Engineer: The target is a Bacillaceae (S)-ureidoglycine aminohydrolase cupin domain-containing protein: MAFVVKKISTQEFEQLGIDTWEPWENTTHKAPWKVEETESFYVLEGEVNITVGDTTYNVTENMLVSLPKGLVCIWDIPKYLKKVYKLNFEMD

The starting binder is a nanobody: QVQLVESGGGLVQPGGSLRLSCAASGFLFEDYEDILLGWFRQAPGQGLEAVAAIDDDDSDTYYADSVKGRFTISRDNSKNTLYLQMNSLRAEDTAVYYCAASIGEGGDPSNYEAYWGQGTLVTVSS

Predicted starting complex, target first:
């Protein structure tokens, strides 16, 4: 699974079955992270900044992210994040 | 109280070398199988960049593409210290370098304990 960060439509949301994914939320937190299992998530509310190498991705409402196993990043919730996620999800 | 203290920064000419140290207190690296240790940097006016990381298994390391072959991360559990050996330094390596530790497991780091040092300045200039 490749690294993905993109905004998706309501049709894509439904086609991927994201409404069945696990809910999650949290507030301000910043930590180094090594992704141990490929994680796909979709942002319902708030934001997270994900830094991979020298690039920071600002992930906000209606964006889909997939983080491959082994990725080292910085996980940074400035204020609040509400998402749904699924581990080891295969797109298509 | 947990602290991470970086040292070893300074002014160096391009092509030179520096070794950064990060001394930890308030916890021991060897007590945690779920620890990730890393070096991060921030150039003036830039965002934070992940430079190198090492977990509890010293063979599992990460390096940013821009530093591969030039930088080496290592740790010495007996001294509770993380190192970054920086060789063949370039002007673009100029930044404040931060040591960080992340302790936890699972698929989401928001419940992890995270500690950040205050940083040490590296300036690469002729």
């Amino acid at each position: 699974m490749a690294f993905v960060v993109k905004k998706i439509s309501t049709q894509e949301f439904e086609q991927l079955g994201i409404d069945t994914w696990e809910p999650w939320e949290n507030t301000t937190h910043k930590a180094p992270w090594k992704v141990e299992e490929t994680e796909s998530f979709y942002v319902l509310e708030g934001e997270v900044n994900i830094t991979v190498g020298d690039t920071t991705y600002n992930v906000t409402e209606n964006m889909l992210v997939s983080l491959p196993k082994g990725l080292v990043c910085i996980w940074d919730i400035p204020k609040y994040l509400k998402k749904v996620y699924k581990l080891n999800f295969e797109m298509d | 109280q947990v602290q991470l203290v970086e040292s070893g920064g300074g002014l160096v000419q391009p092509g030179g070398s520096l070794r950064l140290s990060c001394a930890a207190s308030g916890f021991l690296f060897e007590d945690y199988e779920d620890i990730l240790l890393g070096w991060f940097r921030q150039a003036p006016g830039q965002g934070l960049e992940a430079v190198a990381a090492i977990d509890d298994d010293d063979s599992d390391t990460y390096y940013a593409d821009s530093v591969k072959g030039r930088f080496t991360i290592s740790r010495d559990n007996s001294k509770n210290t993380l190192y970054l050996q920086m060789n063949s330094l370039r002007a673009e390596d100029t930044a404040v370098y931060y040591c960080a530790a992340s302790i936890g497991e699972g698929g989401d780091p928001s419940n992890y304990e995270a500690y950040w040092g205050q940083g040490t300045l590296v300036t690469v200039s002729s």

How does it sit?

Analyst: All structures and binding outcomes here are computed, not measured. Numbering runs sequentially along each chain, without an antibody scheme. Binder L36, F40, S102 and W116 gather around target P32, with S102 and W116 hydrogen-bonding to that strand's backbone. CDR2's D55 and D60 form salt bridges with target K34, while CDR3 lies against target W24, H29, W33 and W75. This design is the current lead.

Engineer: Which is predicted to bind more tightly, the P109→L mutant or the current lead?

Analyst: Neither; they look equivalent. Leucine keeps this CDR3 position against target W33 and W75 and reaches W24, but hydrogen bonds to target H29 and, from binder S110, to W75 disappear. The changes may cancel.

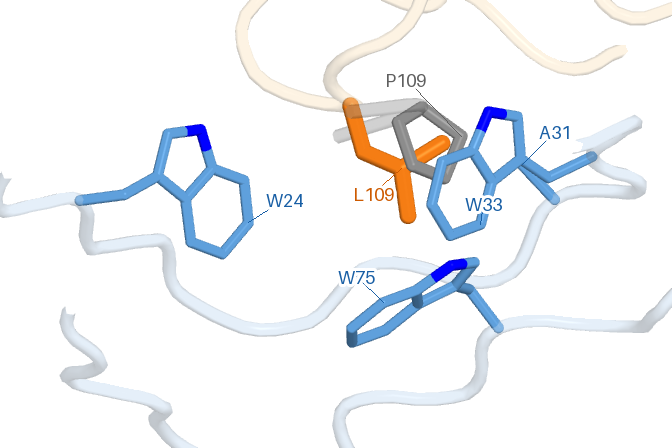
P109→L, with the old side chain gray, the new one orange, and target W24, W33 and W75 blue. In every panel, a dashed line is a polar contact in that particular model; the description keeps to bonds found in a majority of the models.

Engineer: Does predicted binding drop with D60→E and S110→A?

Analyst: No, it holds steady. Glutamate preserves the salt bridge to target K34. Alanine retains target W24 but gives up N26, H29 and the W75 hydrogen bond, suggesting those contacts are dispensable.

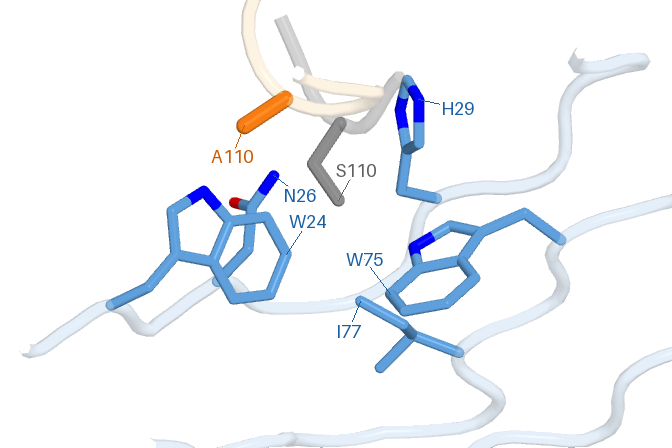
S110→A with target W24, N26, H29 and W75.

Engineer: Is binding lost with G107→N and A114→M?

Analyst: Yes, predicted binding declines. In CDR3, G107 grazes target W33 and E39, and A114 rests on target A31. The mutant has no reliable pose, so neither substitution can be singled out.

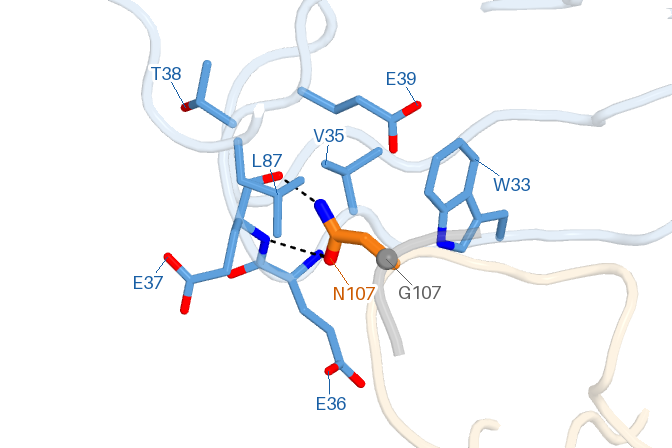
G107→N with target W33 and E39.

Engineer: Which binds more tightly, S110→Y or the current lead?

Analyst: They are predicted to be alike. Tyrosine keeps target W24, reaches Y85 and hydrogen-bonds to E39 and K83. Losing the bonds to target W75 and H29 may offset that.

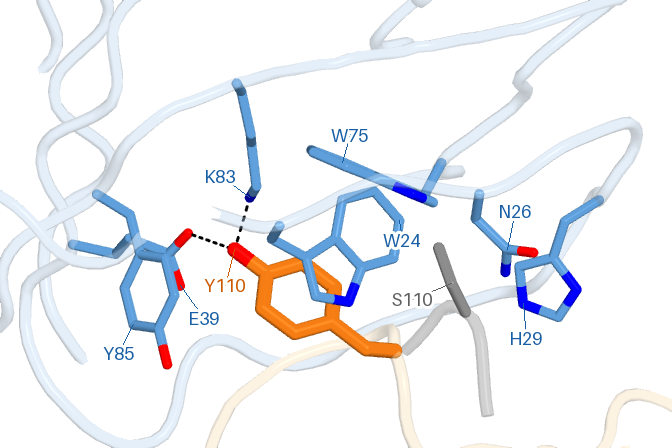
S110→Y with target W24, E39, K83 and Y85.

Engineer: Judge D108→H, P109→L and S110→D together: does binding drop?

Analyst: No, it is expected to hold. Histidine adds hydrogen bonds to target W24, E39 and K83, but leucine loses the H29 bond and aspartate keeps only W24. The rearrangement brings no net benefit.

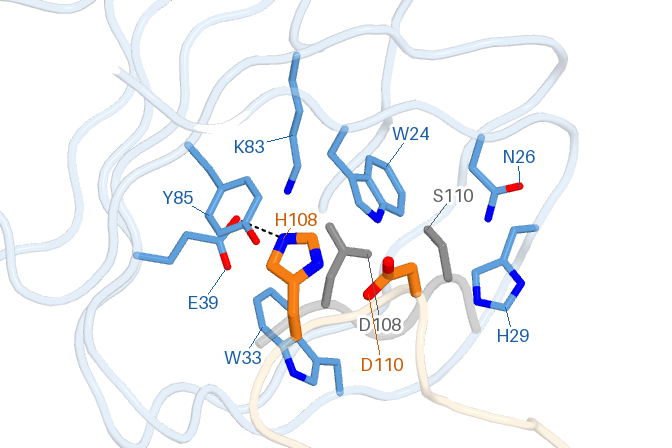
D108→H and S110→D with target W24, E39 and K83.

Engineer: Is predicted binding lost with S110→D and N111→G?

Analyst: No, it's preserved. Position 110 trades its hydrogen bond with target W75 for one with W24. Binder N111 only brushes target N26, so glycine has little to forfeit.

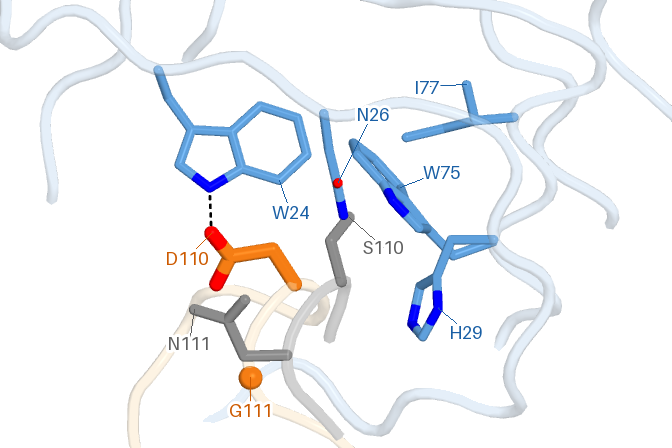
S110→D and N111→G with target W24, N26 and W75.

Engineer: Compare D55→W with the current lead: which binds better?

Analyst: Neither, by prediction. Tryptophan replaces a salt bridge to target K34 with packing against K34 and V72, which plausibly compensates.

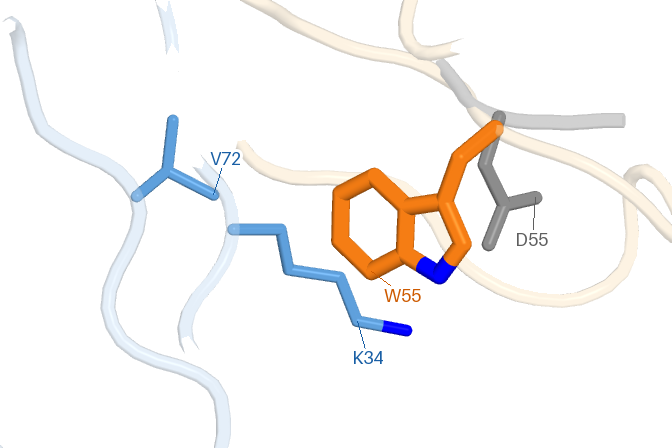
D55→W with target K34 and V72.

Engineer: Does binding drop with S102→Y and S110→Q?

Analyst: Yes, predicted binding drops sharply, with no dependable pose. Binder S102 sits against target P32 and bonds to its backbone, where tyrosine may not fit. Position 110 tolerates other substitutions, so suspicion falls on 102, though this pair cannot settle it.

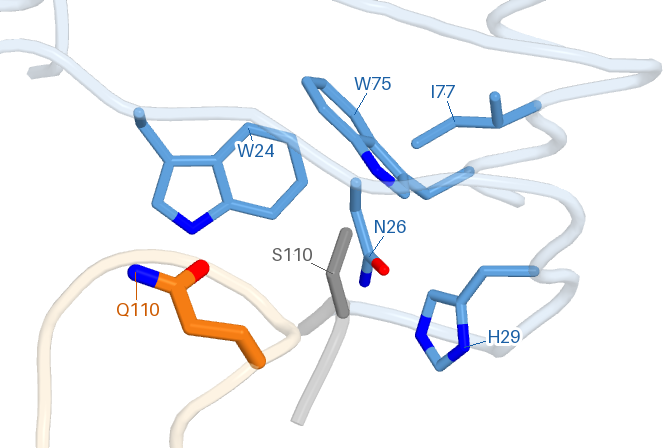
S110→Q with target W24, N26, H29 and W75.

Engineer: Is binding lost with L36→K and G106→H?

Analyst: Yes, the predicted decline is large, and the pose is uncertain. CDR1's L36 lies against target P32, W33 and K34, while CDR3's G106 skims W33. Lysine might put an unwelcome positive charge beside target K34, but histidine could also contribute.

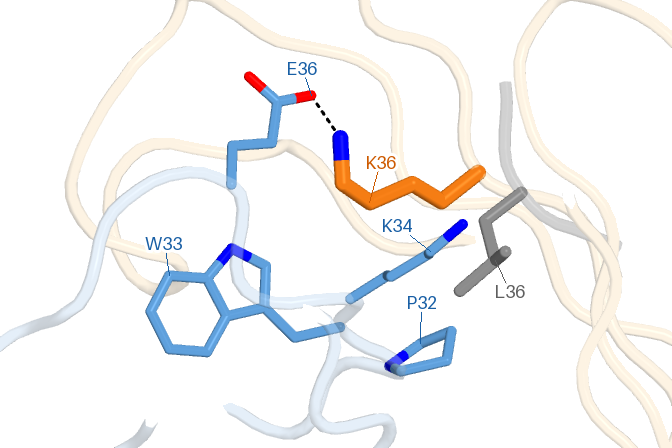
L36→K with target P32, W33 and K34.

Engineer: Which is tighter, A114→V or the current lead?

Analyst: Their modelled binding is equivalent. Valine, still small and nonpolar, rests on target A31 as alanine does. Binder Y112 loses its backbone bond to target H29 without evident cost.

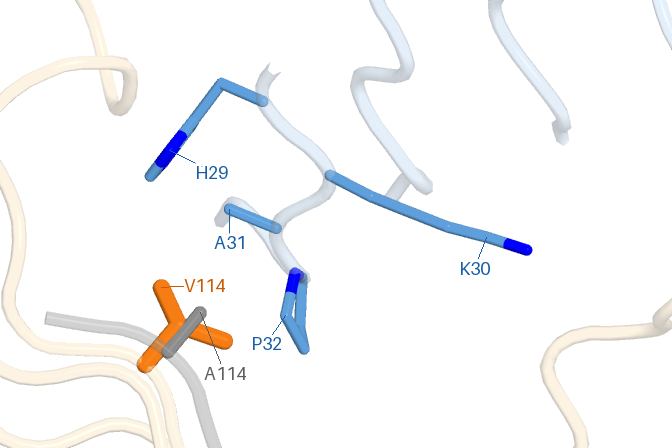
A114→V with target H29 and A31.

Engineer: Judge L36→M, G107→Y and D108→T: does binding drop?

Analyst: Yes, it is predicted to drop. The original residues meet the target's P32 strand and W24, but the mutant cannot be placed reliably. Both mutants replacing G107 fare worse, hinting that the loop needs glycine's size or flexibility, though neither isolates it.

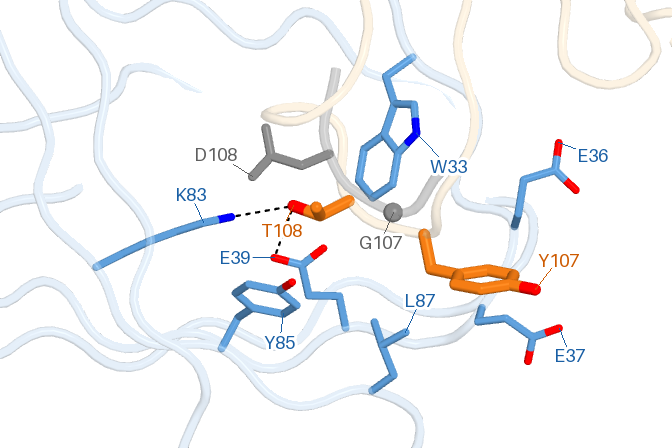
D108→T and G107→Y with target W33, E39 and Y85.

Engineer: Is binding lost with G104→S and D108→T?

Analyst: No, predicted binding improves, and this becomes the current lead. Position 108 goes from packing against target W24 to hydrogen-bonding with it, while binder S110 loses its bond to target W75. Position 104 has no lasting contact before or after but might shape CDR3, so the credit stays with the pair.

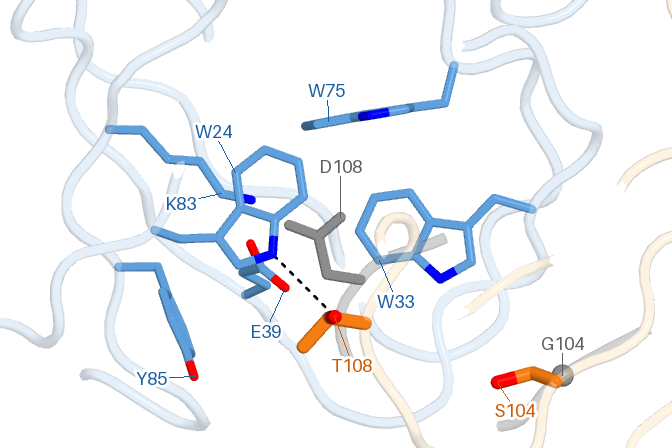
D108→T and G104→S with target W24, W33 and W75.

Engineer: Add P109→S, N111→D and Y112→L. Which binds more tightly, mutant or current lead?

Analyst: The mutant is predicted to, and all three carry forward. The backbone bond at 109 switches from target H29 to W33. Leucine keeps tyrosine's contact with target W33, adds A31 and bonds to H29 through its backbone. Position 111, previously unengaged, now packs against and hydrogen-bonds to target W24, whose indole NH suits an acceptor like aspartate.

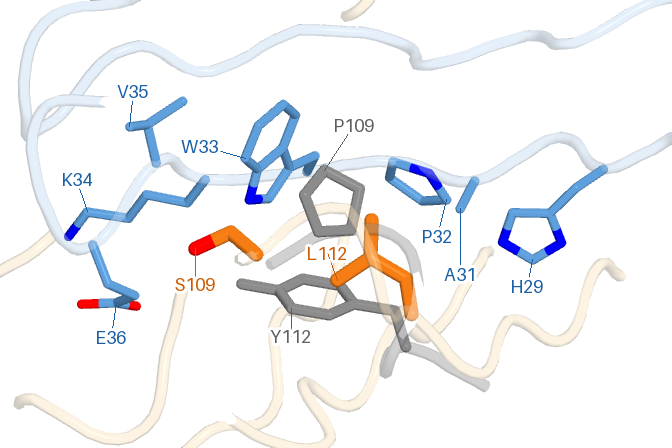
P109→S and Y112→L with target H29, A31 and W33, the old binder laid onto the new pose.

Engineer: Does binding drop with S102→Y alone?

Analyst: Yes, steeply in the prediction, leaving no trustworthy pose. This substitution suffices to do the damage, probably because a bulky ring cannot reproduce serine's close hydrogen bond to the backbone of target P32.

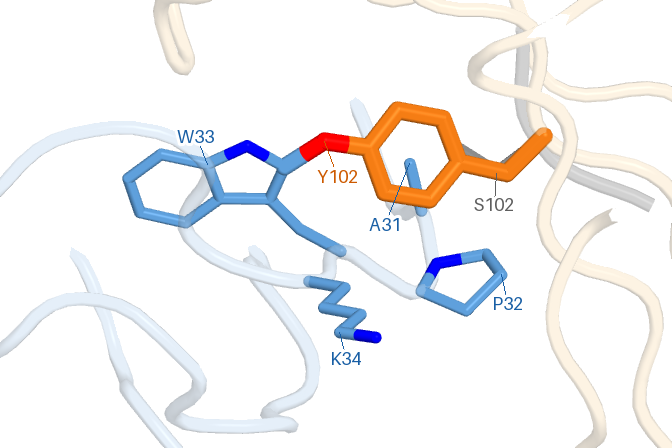
S102→Y with target A31, P32 and W33.

Engineer: Is binding lost with D111→L?

Analyst: Yes, predicted binding falls a long way. Leucine's side chain cannot hydrogen-bond to target W24, and the packing goes too. Since the starting loop tolerates glycine here, the position seems to matter once the remodelled loop engages W24 through it.

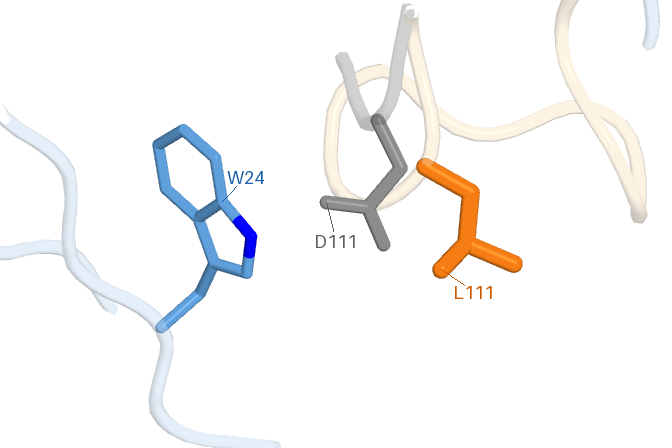
D111→L with target W24.

Engineer: Compare Y62→V, S102→L and S109→W with the current lead: which binds better?

Analyst: The current lead, by a wide predicted margin. There, CDR2's Y62 touches target V72, S102 bonds to target P32, and S109 meets target W33. The mutant has no credible pose. Replacing S102 is again suspect, but the other substitutions may share the blame.

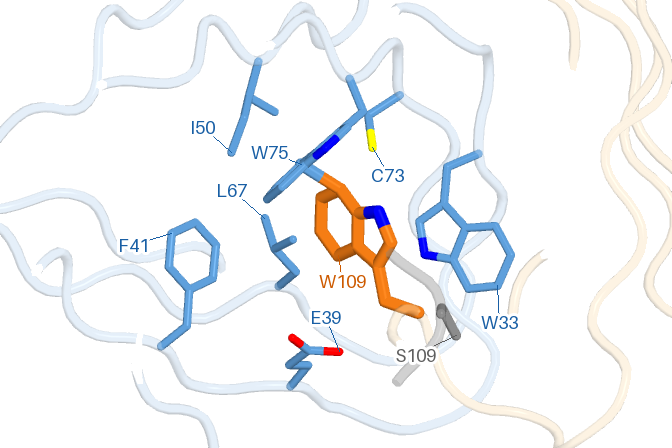
S109→W with target W33, E39 and W75.

Engineer: Judge T108→R: does binding drop?

Analyst: No, predicted binding climbs, making this the current lead. Threonine rests against target Y85, whereas arginine only grazes E22 and Y85. Binder S109 shifts its packing from target W33 to Y85. These contacts don't clearly explain the gain.

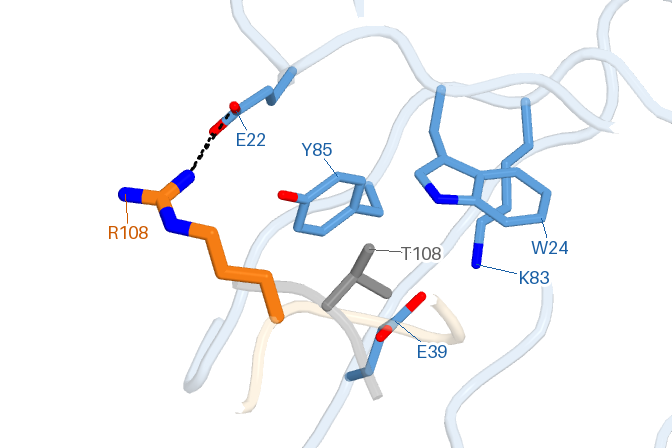
T108→R with target E22, W24 and Y85.

Engineer: Which design is best overall?

Analyst: The one carrying G104→S, D108→R, P109→S, N111→D and Y112→L, with a confidently modelled interface and far better predicted binding than the start: QVQLVESGGGLVQPGGSLRLSCAASGFLFEDYEDILLGWFRQAPGQGLEAVAAIDDDDSDTYYADSVKGRFTISRDNSKNTLYLQMNSLRAEDTAVYYCAASISEGGRSSDLEAYWGQGTLVTVSS

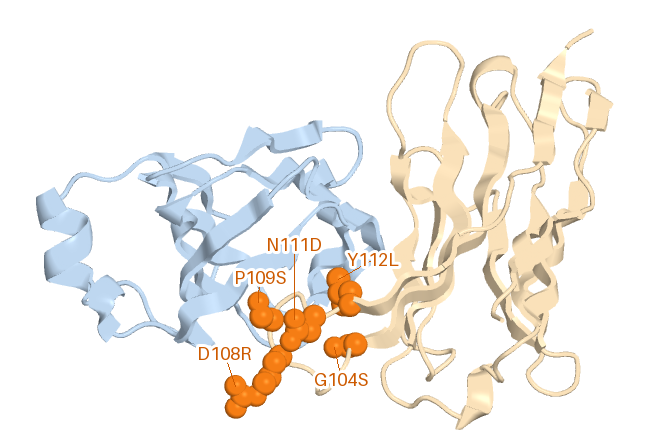
The final complex, with the target pale blue, the binder pale orange and side chains that differ from the start as orange spheres.

Engineer: What does this target want from a binder?

Analyst: The predictions favor nonpolar cover around target A31, P32, W33 and I74, supplied by binder L36, F40, L48, L112, A114 and W116. They favor a small hydrogen-bonding serine at binder 102 and, in the final loop, aspartate at 111 facing target W24. Binder S109 and S110 offer polar groups to the target's E39 and K83 patch, and arginine beats threonine at 108. Acidic residues at binder 55 and 60 pair with target K34, although tryptophan serves equally at 55.

Avoid bulk at binder 102 and leucine at 111. Be cautious about replacing binder L36 or G107, though that evidence comes only from combined substitutions.